# Mutations in a nanobody designed against a TIGR03792 family protein

The target was a TIGR03792 family protein from Erysipelotrichales, possibly a single domain of it.

Target sequence: MYKTYQHPQLLEILTYEVDEEYRKEYLKMDHEVWSLGESKFPGYIGKDTWISKTYPNQITHIIYWESKAAWDSIPESVIHRLHAEADQRVPKDKIKRICAYHLENELQKIIEYRNDCQLYDADDEKDC

Starting nanobody: QVQLQESGGGLVQPGGSLRLSCAASGSSISRYFIGWYRQAPGKQREPVAISYTDGDTEYAEPVKGRFTISRDNAQNKVYLQMNSLKPEDTAVYYCWLFRRALHYESWGQGTQVTVSS

All structures and outcomes are model predictions, and experiments might show otherwise. Residues are numbered sequentially along each chain, not by an antibody scheme.

The starting binder lay against a helix carrying target Glu76, Ile79, His80 and His83, contacting it through Phe33 of CDR1, Tyr52 and Thr53 of CDR2, framework Tyr37, and Trp96 and Phe98 of CDR3. The rest of CDR3 reached target Glu38, Trp71 and strand residues including Leu14 and Arg97. Each round was compared with the parent, the best design up to that point.

## 1. Binder positions 31, 33 and 53

The sequence containing lysine in place of Arg31, serine in place of Phe33 and arginine in place of Thr53 was predicted to bind far more loosely. No reliable pose emerged. Binder Phe33 had rested against the target helix and Thr53 had hydrogen-bonded to target Glu76, while Arg31 was peripheral. The loss could not be assigned to one mutation.

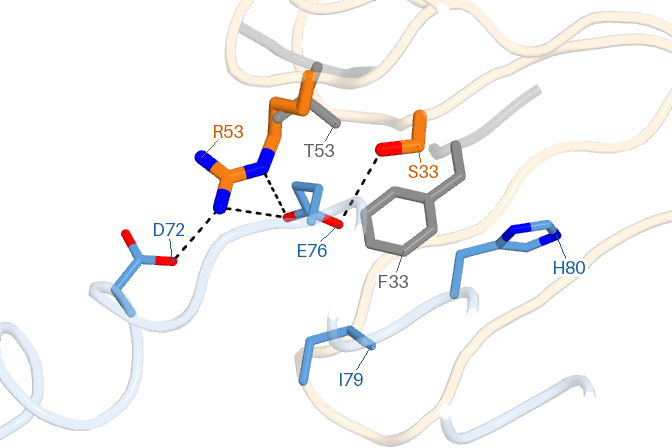
Arginine in place of Thr53 and serine in place of Phe33 near target Glu76, Ile79 and His80, with old side chains gray, new ones orange and target residues blue. These views use one predicted model apiece and draw its polar contacts as dashes; some don't hold up in repeat predictions, and the text doesn't count them.

## 2. Binder position 50

With alanine in place of Ile50 in CDR2, the binder was predicted to rank above the parent. Isoleucine had pressed against target His80, which alanine only grazed. Binder Tyr37 and Gln44 gained hydrogen bonds to target His83 and the Gln88 backbone, respectively, and like-charge pairings with target Lys92 and Asp87 disappeared. Removing bulk may have let the framework settle better. This design became the parent.

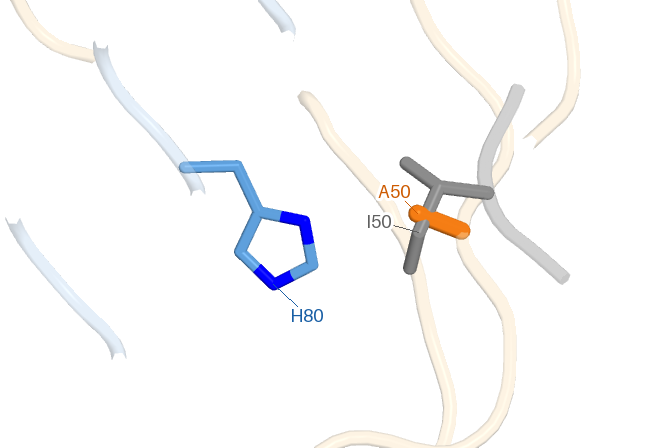
Alanine in place of Ile50, beside target His80.

## 3. Binder position 100

Incorporating threonine in place of Arg100 in CDR3 sharply reduced predicted affinity. Arginine had formed a salt bridge with target Glu38, hydrogen-bonded to the Trp71 backbone and lain against Trp71 and Ile79. The variant could not be placed with confidence, plausibly because short, neutral threonine offered neither the reach nor the charge.

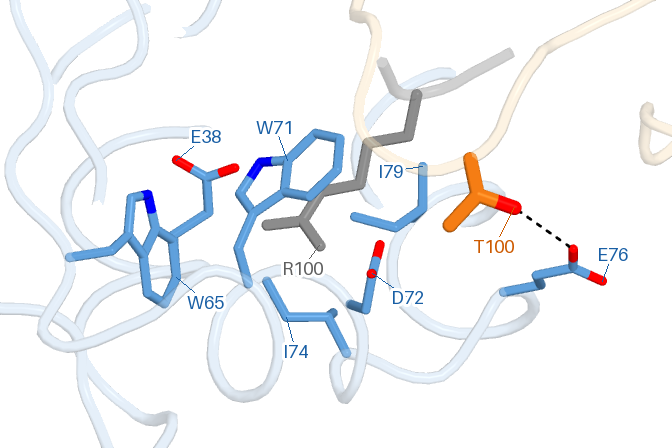
Threonine in place of Arg100, near target Glu38, Trp71 and Ile79.

## 4. Binder position 104

Glutamine in place of Tyr104 in CDR3 was a predicted setback. Tyrosine had leaned on target Arg97, whereas glutamine made no lasting contact. An aromatic ring probably gave the arginine a broad surface that a flexible amide could not.

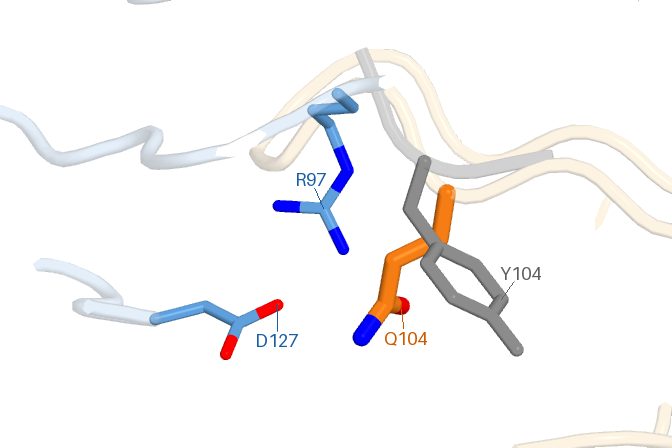
Glutamine in place of Tyr104, near target Arg97 and Asp127.

## 5. Binder position 33

The sequence containing methionine in place of Phe33 was predicted to bind more tightly. In the parent, this CDR1 phenylalanine touched target Glu76 and Ile79; methionine kept both and also reached His80. Its flexible, nonpolar chain may have followed the helix surface better than a rigid ring. The mutation was carried forward alongside Ala50.

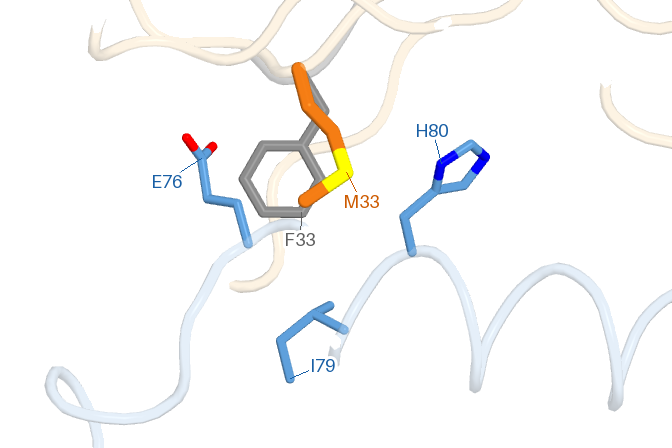
Methionine in place of Phe33, with target Glu76, Ile79 and His80.

## 6. Binder position 100

With valine in place of Arg100, the binder was predicted to rank far below the parent. Valine still touched target Trp71 and Ile79 but lost the Glu38 salt bridge and the bond to the Trp71 backbone. Binder His103 also lost its hydrogen bond to target Tyr16. Nonpolar contact alone appeared insufficient at position 100.

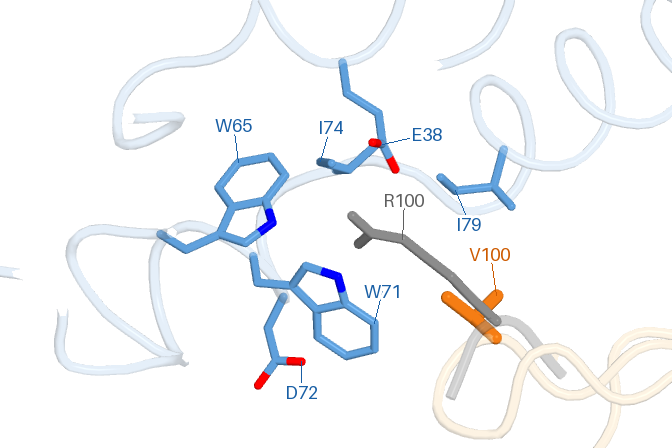
Valine in place of Arg100, near target Glu38, Trp71 and Ile79.

## 7. Binder positions 33, 53 and 100

Incorporating alanine in place of Met33, serine in place of Thr53 and histidine in place of Arg100 greatly reduced predicted affinity. The pose shifted. Alanine retained only target Glu76, and serine kept the hydrogen bonds to that residue without the packing. Histidine hydrogen-bonded to target Trp71 but made no salt bridge with Glu38. That loss echoed round 6, although the mutations were not separated.

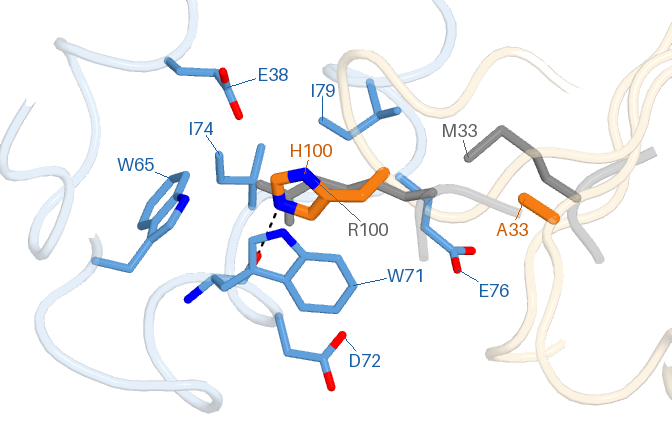
Histidine in place of Arg100 and alanine in place of Met33, near target Glu38, Trp71, Glu76 and Ile79.

## 8. Binder positions 28, 54 and 101

Threonine in place of Ser28, lysine in place of Asp54 and leucine in place of Ala101 together made a predicted improvement. Position 28 stayed off the interface. Lysine, in CDR2, only brushed target Glu76 but removed a like-charge pairing with it, although binder Asp56 now approached that glutamate. Leucine, in CDR3, kept the contact with target Trp71 and added target His102. Charge relief or added nonpolar surface could have contributed, but neither was isolated. All three mutations entered the parent.

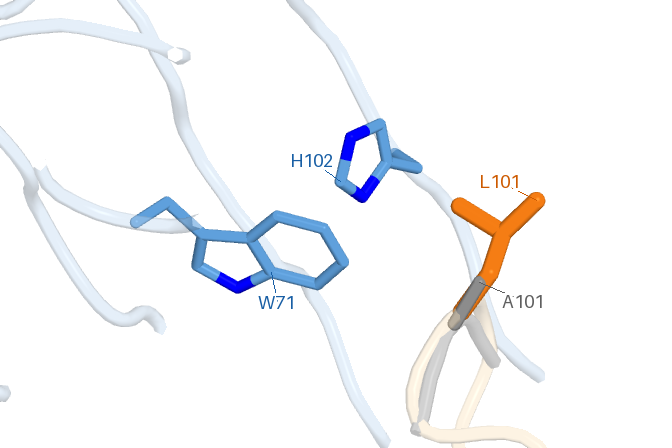
Leucine in place of Ala101, with target Trp71 and His102.

## 9. Binder position 58

The sequence containing threonine in place of Glu58 in CDR2 was predicted to bind about as tightly as the parent. Glutamate had skimmed target Ser77, and threonine skimmed Ser77 and His80. Small packing gains and losses elsewhere may have cancelled. The parent was retained.

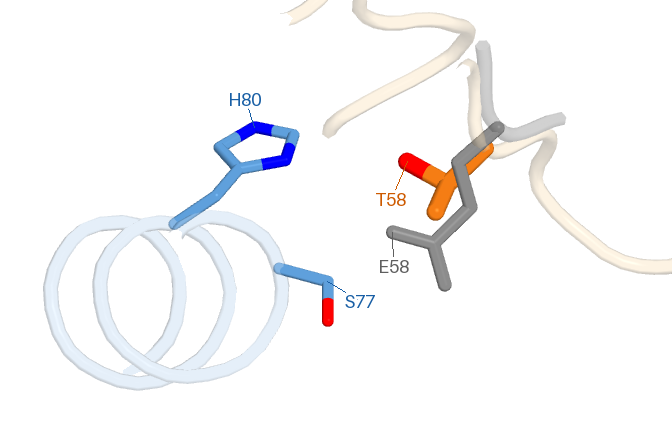
Threonine in place of Glu58, near target Ser77 and His80.

## 10. Binder positions 33, 98 and 103

With proline in place of Met33, tyrosine in place of Phe98 and asparagine in place of His103, the binder was predicted to rank well below the parent. Proline lost target Ile79 and His80, while tyrosine kept phenylalanine's contacts with Ile79 and His83. Asparagine traded packing against target Leu14 and Trp34 for a hydrogen bond to Tyr16. Framework contacts also lapsed. Reduced packing was a plausible cause, though no mutation could be singled out.

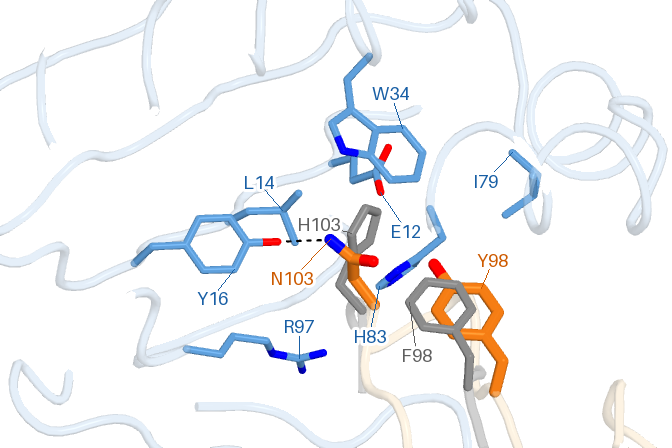
Asparagine in place of His103 and tyrosine in place of Phe98, near target Leu14, Tyr16, Trp34, Ile79 and His83.

## 11. Binder position 100

Incorporating isoleucine in place of Arg100 lowered predicted affinity steeply. Isoleucine touched target Trp34 as well as Trp71 and Ile79, and neighboring CDR3 residues gained contacts. As with valine, however, the Glu38 salt bridge and the bond to the Trp71 backbone were gone, suggesting that extra packing could not replace them.

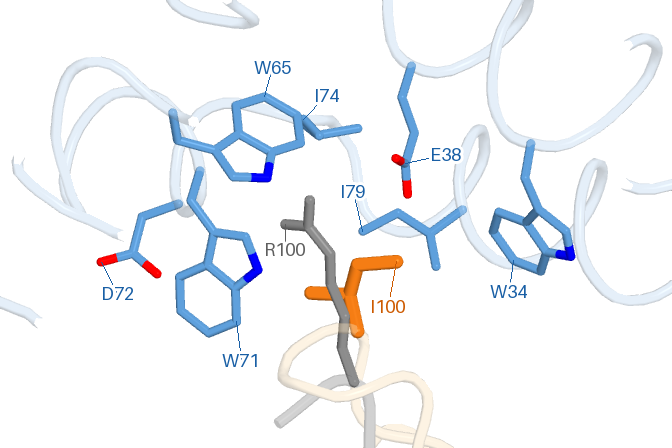
Isoleucine in place of Arg100, near target Trp34, Glu38, Trp71 and Ile79.

## 12. Binder position 52

Tryptophan in place of Tyr52 in CDR2 was a major predicted setback. It still covered target Glu76, Ser77 and His80 but lacked tyrosine's hydrogen bond to His80. Binder Met33 and Tyr37 also lost contacts along that helix, so the larger ring may have disturbed their fit.

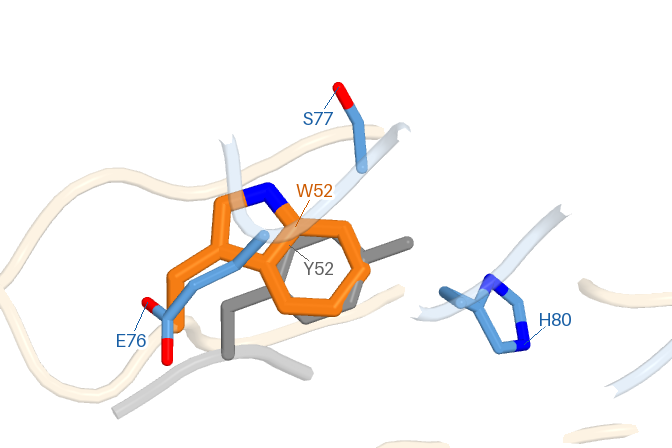
Tryptophan in place of Tyr52, with target Glu76, Ser77 and His80.

## 13. Binder position 52

The sequence containing asparagine in place of Tyr52 was predicted to bind much more loosely. It yielded no dependable pose. Asparagine can form hydrogen bonds but is shorter and has no ring. Together with round 12, this suggested that the site needed both tyrosine's shape and its bond to target His80.

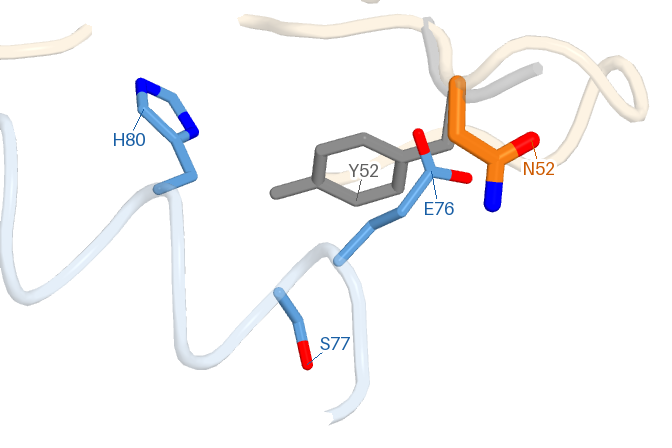
Asparagine in place of Tyr52, overlaid on the parent's pose with target Glu76, Ser77 and His80.

## 14. Binder position 102

With phenylalanine in place of Leu102 in CDR3, the binder was predicted to rank alongside the parent. Both residues hydrogen-bonded through their backbone to target Arg97 and lay against target Ala100 and Tyr101. Phenylalanine also reached target His102, without evident benefit. Either nonpolar side chain seemed adequate, and leucine was kept.

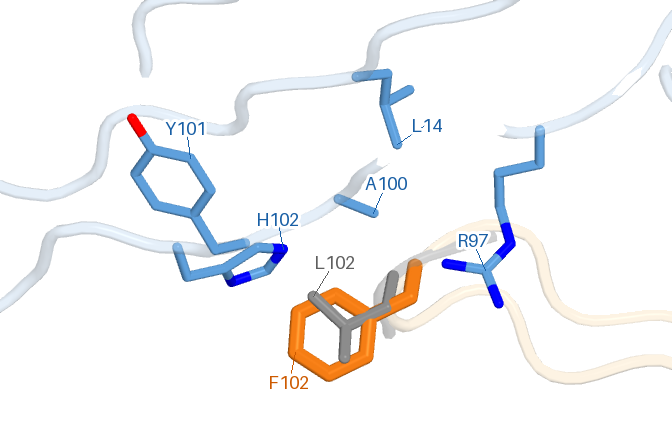
Phenylalanine in place of Leu102, with target Arg97, Ala100, Tyr101 and His102.

## 15. Binder position 102

Incorporating arginine in place of Leu102 greatly reduced predicted affinity. The pose shifted, and arginine left leucine's site for target Leu14, Tyr16 and Trp34, forming a salt bridge with target Asp30 but approaching the positive Lys47. Binder Met33 and Tyr37 lost contact with target His80. The charge probably suited the original site poorly, and the new salt bridge did not compensate.

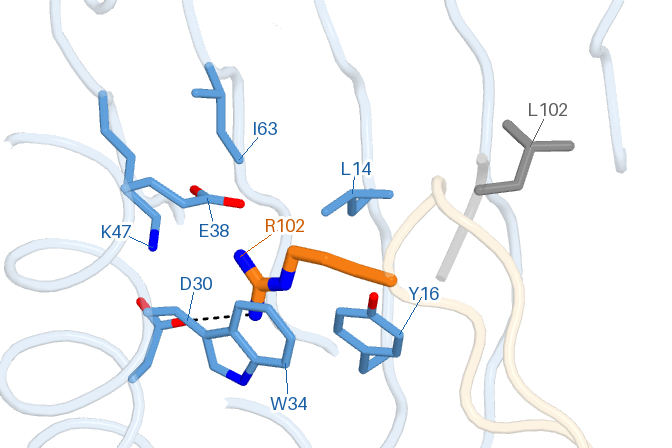
Arginine in place of Leu102, with the parent overlaid on the new pose near target Leu14, Tyr16, Asp30, Trp34 and Lys47.

## Final design and interface preferences

The best design came from round 8 and carried Thr28, Met33, Ala50, Lys54 and Leu101. It was predicted to bind far better than the starting nanobody, with a confidently modelled interface.

Final sequence: QVQLQESGGGLVQPGGSLRLSCAASGSTISRYMIGWYRQAPGKQREPVAASYTKGDTEYAEPVKGRFTISRDNAQNKVYLQMNSLKPEDTAVYYCWLFRRLLHYESWGQGTQVTVSS

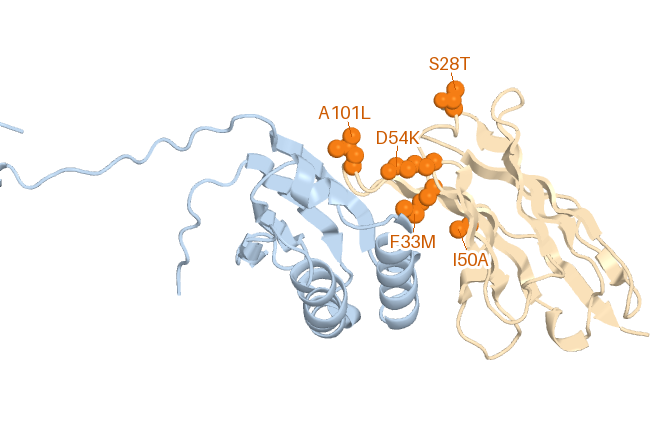
The final complex, with the target pale blue, the binder pale orange and side chains that differ from the start as orange spheres.

The predictions favored close coverage of the target helix from Glu76 to His83, with flexible, nonpolar methionine at binder position 33, small alanine at 50, and tyrosine at 52 bonding to target His80. Binder Tyr37, Thr53, Trp96 and Phe98 also lined this helix but were never mutated alone.

In CDR3, they favored arginine at 100, spanning target Glu38 and Trp71, tyrosine at 104, and leucine or phenylalanine at 102. Binder Lys54 and Leu101 were supported only in combination with Thr28, and position 58 accepted glutamate or threonine. The changes to avoid, on these predictions, were removing the positive charge at 100, exchanging Tyr52 for a larger ring or a short amide, losing the ring at 104, and placing arginine at 102.